Scientist: The binder covers a mostly helical surface, with aromatic and small nonpolar side chains bordered by charged ones. The target is a Caulobacter protein annotated as a twin-arginine translocation pathway signal.

Target: MSEDKDDPTAISRRTLLGATSAAPLVCTALESAPPAKDSLVGRCAQWLAAEFEADALARRWAALEIVAASGYDYFRLSDHQRRGLPMGPEMAAIEVQLNDLWNDQKGHFNAVAKMAPKNIHEVASLLVVAATIDARDTGPTGPLLRRVMKFFDKATCPGCGKPYVAAELSSR

Starting 70-residue minibinder: MSRDRRGFIYFPPKNPDGKKPPQSLRIPLIPENAEPYAKYLKKYFTYEEVEEVLKDFPQGKPFLEELKKL

Predicted complex (target, then binder):
């Protein structure tokens, strides 16, 4: 009586391969289009783009304010007097732009706070937004989150070759 | 003092002449700017007043360090 096994008929391998395609953190390697603006990834990308732009404006504000303090005793001046300085119009424009960016960020954050991540790109996007916020506002986990931010700044998904955090958005 | 929007820190009105500045200051806590801002903060605030404003913000530490040098 032979017991030449039929045992590894590879049925379990095929079943296993099929089952892995449903994992919530599976990279979406078949999806090559830029993320939609209202998707989780798209909103995080817009939040991050606004944060980068707001940081640049805050740095420009500081440069102008330091010159104003040096040349015009800015900190002693009233709002009216400050607006009359040579840098006053640019500083006023920066304030409007910062308010617009922060309002956009509030909308994106509120929307993504209601979403459940479905893949690794969505998880990474949420994590980078959260880490960026903590790095600004401080907390006991700040150093750890800054390491996360540094990793994802240049990290690409090995499954699709794209950055985990999107820089491009699809038109709608 | 209140936490300003998006990393700007609010300093209450103060005047070294015994009169308040016309308005409060809003300063972005960018560490690279600590040295030039410290020169002007010293005109209006004591170290202890600046420390009270910045004590809960790690990004404020470079500002306090520059103030000590002055």
């Amino acid at each position: 009586m032979s017991e030449d096994k039929d045992d590894p008929t590879a049925i379990s391998r095929r079943t296993l391969l099929g089952a892995t395609s449903a994992a919530p953190l599976v990279c979406t390697a078949l999806e090559s289009a830029p993320p939609a603006k209202d998707s989780l990834v798209g909103r995080c990308a817009q939040w991050l783009a606004a944060e980068f732009e707001a940081d640049a404006l805050a740095r420009r504000w500081a440069a102008l304010e330091i010159v104003a303090a040096s040349g015009y005793d800015y900190f002693r001046l009233s709002d009216h007097q400050r607006r009359g300085l040579p840098m006053g119009p640019e500083m006023a424009a920066i304030e409007v732009q910062l308010n617009d960016l922060w309002n956009d960020q509030k909308g994106h954050f509120n929307a993504v706070a209601k979403m459940a991540p479905k893949n690794i790109h969505e998880v990474a996007s949420l994590l980078v937004v959260a880490a960026t916020i903590d790095a600004r506002d401080t907390g006991p986990t700040g150093p750890l989150l800054r390491r996360v931010m540094k990793f994802f700044d240049k990290a690409t998904c090995p499954g699709c070759g794209k950055p985990y955090v999107a820089a491009e958005l699809s038109s709608r | 003092m209140s936490r300003d929007r998006r990393g700007f820190i609010y300093f209450p009105p103060k005047n070294p002449d015994g009169k308040k500045p016309p308005q409060s200051l809003r300063i972005p806590l960018i560490p690279e700017n600590a040295e030039p801002y410290a020169k002007y903060l010293k005109k209006y605030f004591t170290y202890e007043e600046v420390e009270e404003v910045l004590k809960d913000f790690p990004q404020g530490k470079p500002f306090l360090e520059e103030l000590k040098k002055l």

Colleague: None of these binders has been made or tested, so every structure and outcome here is computed. Each design mutates the template, meaning the best binder so far.

Scientist: Does Y44E+P58F reduce predicted affinity?

Colleague: Yes, sharply, and no reliable pose emerges. In the template, Tyr44 on the first helix hydrogen-bonds to target Asp73 and rests on Phe75, while Pro58 on the third meets target Thr138. Glutamate might repel Asp73, but either mutation could be responsible.

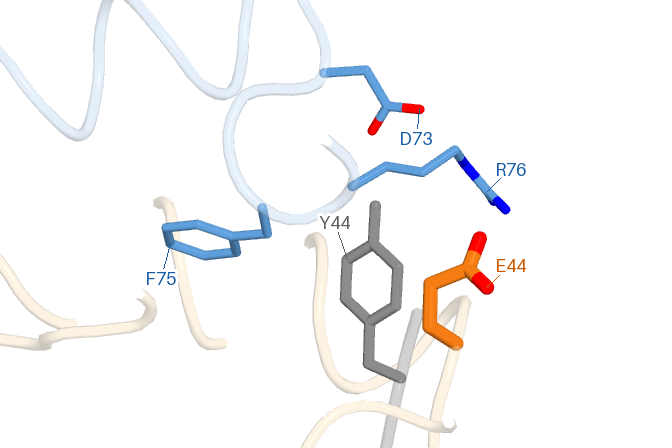
Y44E on the template's pose near target Asp73 and Phe75, with old side chains gray, new ones orange and target residues blue. Dashes in these pictures mark polar contacts in a single prediction; only those that persist from model to model count as bonds in the text.

Scientist: Up, down or flat: what does R6I+F8Y+L25E do to predicted binding?

Colleague: Far down, with no trustworthy placement. Binder Arg6 lay against target Trp102, strand residue Phe8 against Ala58, Trp61, Leu98 and Trp102, and Leu25 against Phe75. Adding a hydroxyl and a charge at nonpolar contacts is plausibly costly.

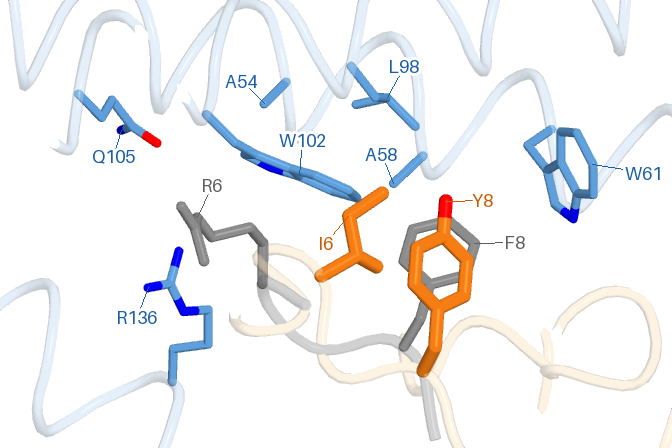
R6I and F8Y on the template's pose near target Trp61, Leu98 and Trp102.

Scientist: Is R6E+I30K+N33Q predicted to bind less well than the template?

Colleague: Yes, much less well, and its position is uncertain. Glu6 would remove a like-charge pairing with target Arg136. However, binder loop residues Ile30 and Asn33 covered target Ala58, Arg59 and Ile66, and Lys30 may clash electrostatically with Arg59.

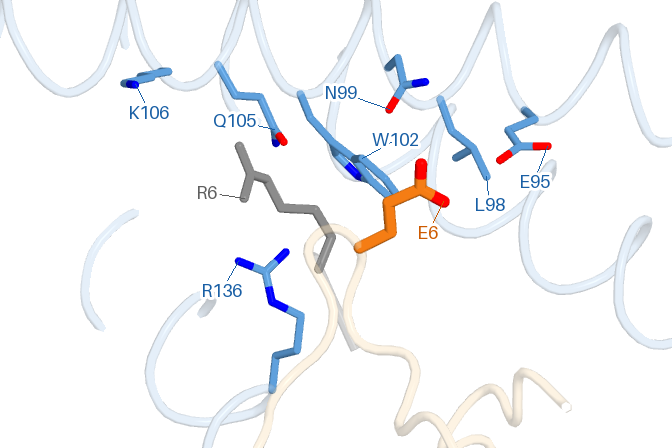
R6E on the template's pose near target Trp102 and Arg136.

Scientist: Is predicted binding better after Q23E+P28A+Q59K, or not?

Colleague: Not. It's far worse, and the binder shifts. Its loop residue Gln23 hydrogen-bonded to the backbone of target Asp79, whereas Glu23 puts a like charge nearby. Pro28, on the second strand, fitted against target Trp61 and Ala62, but alanine only grazes the surface. Binder position 59 stays marginal.

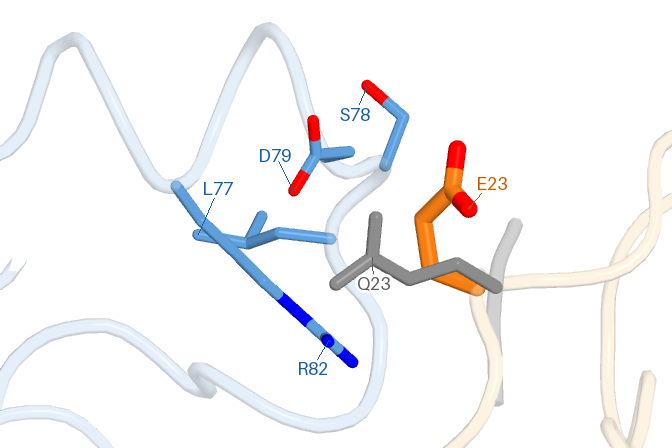
Q23E beside target Ser78, Asp79 and Arg82.

Scientist: Does P28N+P58S lower the computed affinity?

Colleague: Yes, greatly, leaving no dependable pose. Both binder prolines give way to polar, more flexible residues, which may cost packing at target Trp61, Ala62 and Thr138.

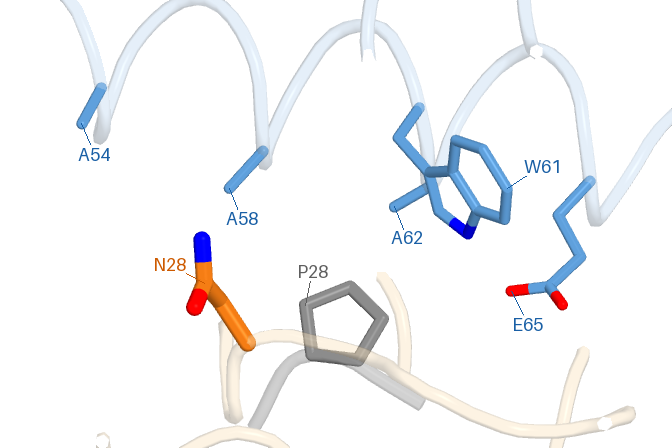
P28N on the template's pose near target Trp61 and Ala62.

Scientist: Which way does D17W+Q23H+Q59D move predicted binding?

Colleague: Steeply down, and the pose is unresolved. Tryptophan cannot keep binder Asp17's salt bridge to target Arg76, and histidine may not reproduce Gln23's hydrogen bond. Their effects can't be separated from that of Q59D.

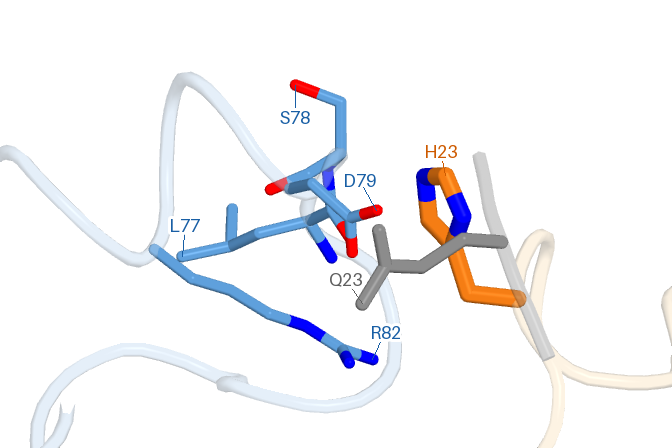
Q23H near target Asp79 and Arg82.

Scientist: Is R5Y+P28I expected to bind less well?

Colleague: Yes, less well. Binder position 5 goes from no steady contact to brushing target Arg136. Ile28 keeps target Trp61 and reaches Ala58 and Trp102, but binder Phe8 loses Ala58 and Leu98. The branched side chain may crowd its neighbor.

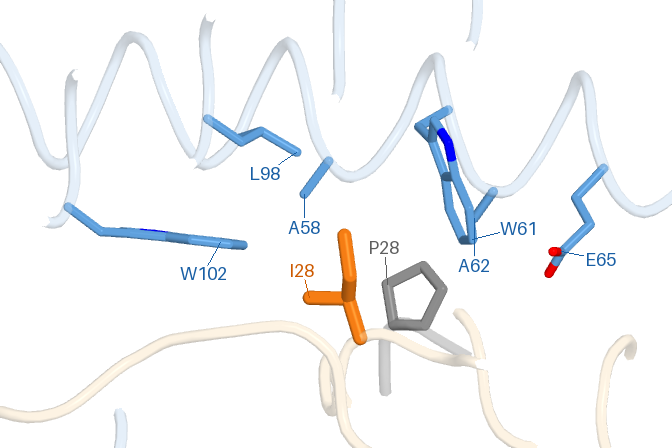
P28I among target Ala58, Trp61 and Trp102.

Scientist: Does the prediction improve with R5P+N15H+D17E?

Colleague: No, it's worse. Binder Pro5 only skims target Trp102 and Arg136, and position 15 stays clear of the target. Glu17 keeps aspartate's charge yet loses the bridge to target Arg76, perhaps because of its extra length.

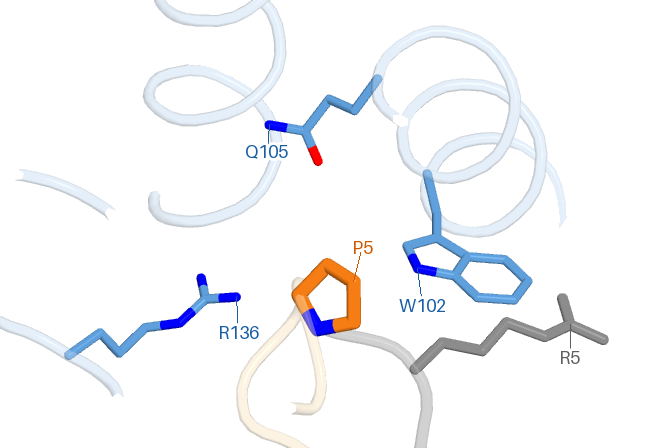
R5P near target Trp102 and Arg136, with the old binder laid onto the new pose.

Scientist: Does P28T+D56Q weaken predicted binding?

Colleague: Yes, considerably. Binder Thr28 makes only glancing contact with target Trp61 and Glu65, suggesting a poorer fit than proline's ring. Position 56 has no steady contact either way, though nearby Pro58 loses target Thr138.

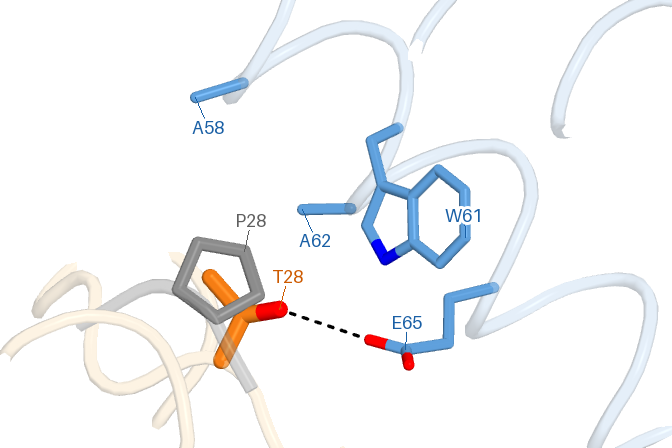
P28T near target Trp61, Ala62 and Glu65.

Scientist: Up, down or flat for Y40Q+P58K?

Colleague: Up, in the prediction, so this becomes the template. On the first helix, Gln40 keeps tyrosine's contacts with target Ala69 and Phe75 but drops Ser70. Lys58 still meets target Thr138, and binder Asp56 gains a backbone hydrogen bond to it. That may outweigh binder Tyr44's lost bond to target Asp73, though neither mutation can be credited alone.

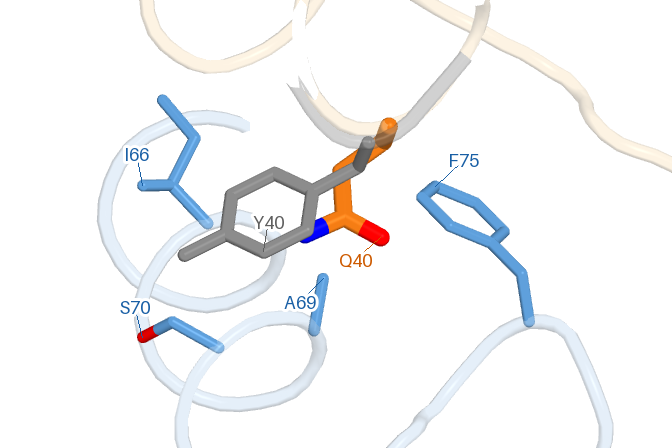
Y40Q beside target Ala69, Ser70 and Phe75.

Scientist: Is S24F+Y37V predicted to bind less well than this template?

Colleague: Yes, by a wide margin. Tyr37, on the first helix, spanned target Ala62, Glu65 and Ile66 and hydrogen-bonded to Glu65. Short, nonpolar valine retains only Ile66. Binder position 24 also loses its backbone hydrogen bond to target Arg82.

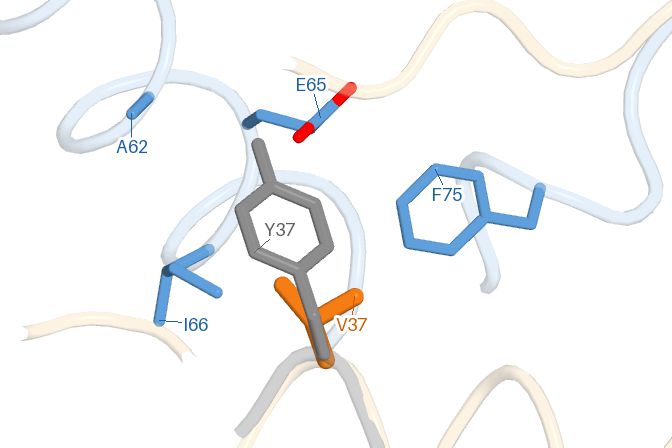
Y37V near target Ala62, Glu65 and Ile66.

Scientist: Is modelled binding better after R6Y+Y37L?

Colleague: No, far worse. Binder Tyr6 keeps target Trp102 and adds Glu51. Leu37 touches target Ile66 and Phe75 but, like valine, gives up Ala62 and Glu65, which suggests tyrosine's reach and hydroxyl matter. Binder Asp56 also loses its bond to target Thr138.

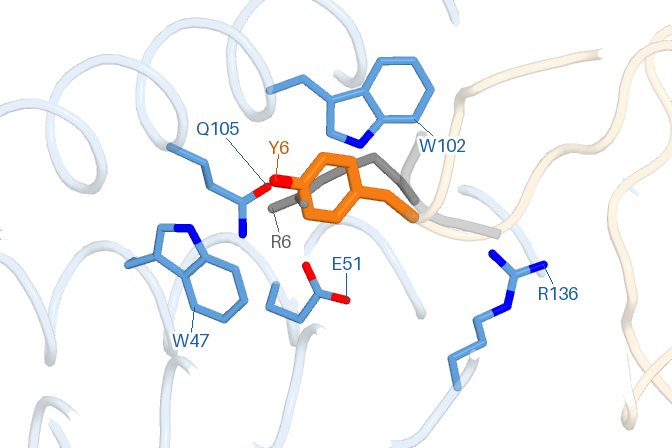
R6Y beside target Glu51 and Trp102.

Scientist: Does Q23K+N33F+P36A reduce the expected affinity?

Colleague: No, it stays about level, and the template stands. Binder Lys23 trades a backbone hydrogen bond with target Phe75 for a salt bridge with Asp79. Position 33 switches from target Ile66 to Arg59, Ala62 and Ala63, while Ala36 keeps proline's Ile66 contact. Gains and losses may cancel.

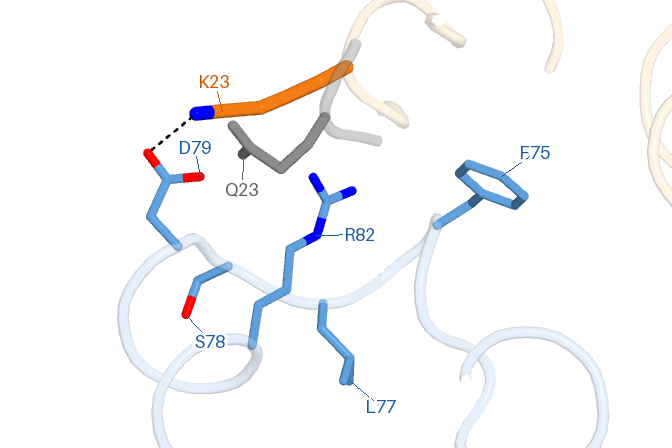
Q23K near target Phe75, Asp79 and Arg82.

Scientist: How does R6N+N15D+L25M move predicted binding?

Colleague: Up, and all three carry forward. Binder Asn6 still touches target Trp102, without arginine's positive charge near Arg136. Met25 keeps leucine's nonpolar contact with target Phe75, and position 15 still has no steady partner. Reduced repulsion is plausible, but earlier designs lacking Arg6 fared badly alongside other mutations, and none isolates it.

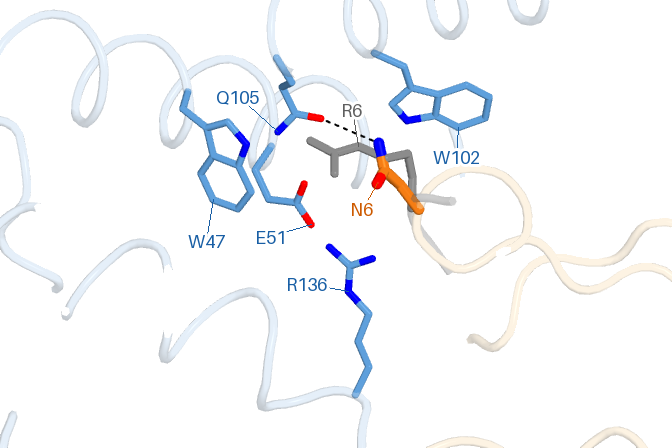
R6N near target Trp102 and Arg136.

Scientist: Is P36A+E51Y predicted to bind less well?

Colleague: No, about as well, so the template stays. Binder Ala36 again covers target Ile66 as proline did, and position 51, on the second helix, makes no steady contact before or after. Binder Asp56 loses its backbone bond to target Thr138 without evident cost, so that bond may be dispensable.

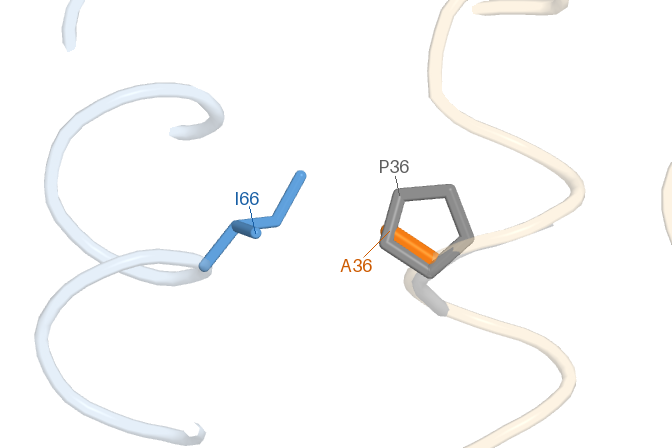
P36A beside target Ile66.

Scientist: Which design comes out best overall?

Colleague: The one carrying R6N+N15D+L25M+Y40Q+P58K, which has a confidently modelled interface and is predicted to bind better than the start.

Its sequence: MSRDRNGFIYFPPKDPDGKKPPQSMRIPLIPENAEPYAKQLKKYFTYEEVEEVLKDFKQGKPFLEELKKL

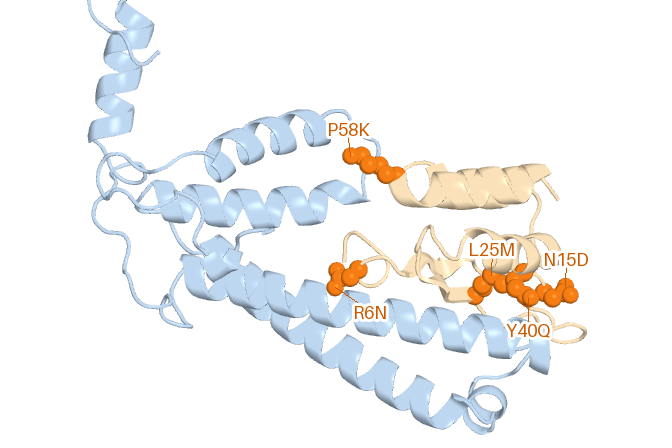
The final complex, with the target pale blue, the binder pale orange and side chains that differ from the start as orange spheres.

Scientist: So what does this target want from a binder?

Colleague: The predictions favor a nonpolar core, with binder Phe8 and Pro28 around target Trp61, Ile30 over Ala58, and leucine or methionine at 25 against Phe75. They favor Tyr37 at the center, both packing and hydrogen-bonding to target Glu65. At the rim, binder Arg26 and Glu32 pair with target Glu95 and Arg59, although neither is varied here.

The best model also has neutral Asn6 on target Trp102, Gln40 on Ala69 and Phe75, and Lys58 along the loop around Thr138. Binder position 36 tolerates alanine. The changes to avoid appear to be replacing Pro28 or Tyr37, adding charge at nonpolar contacts, and placing like charges beside target Asp73, Asp79 or Arg59. Because the mutations come in groups, each of these preferences is an inference.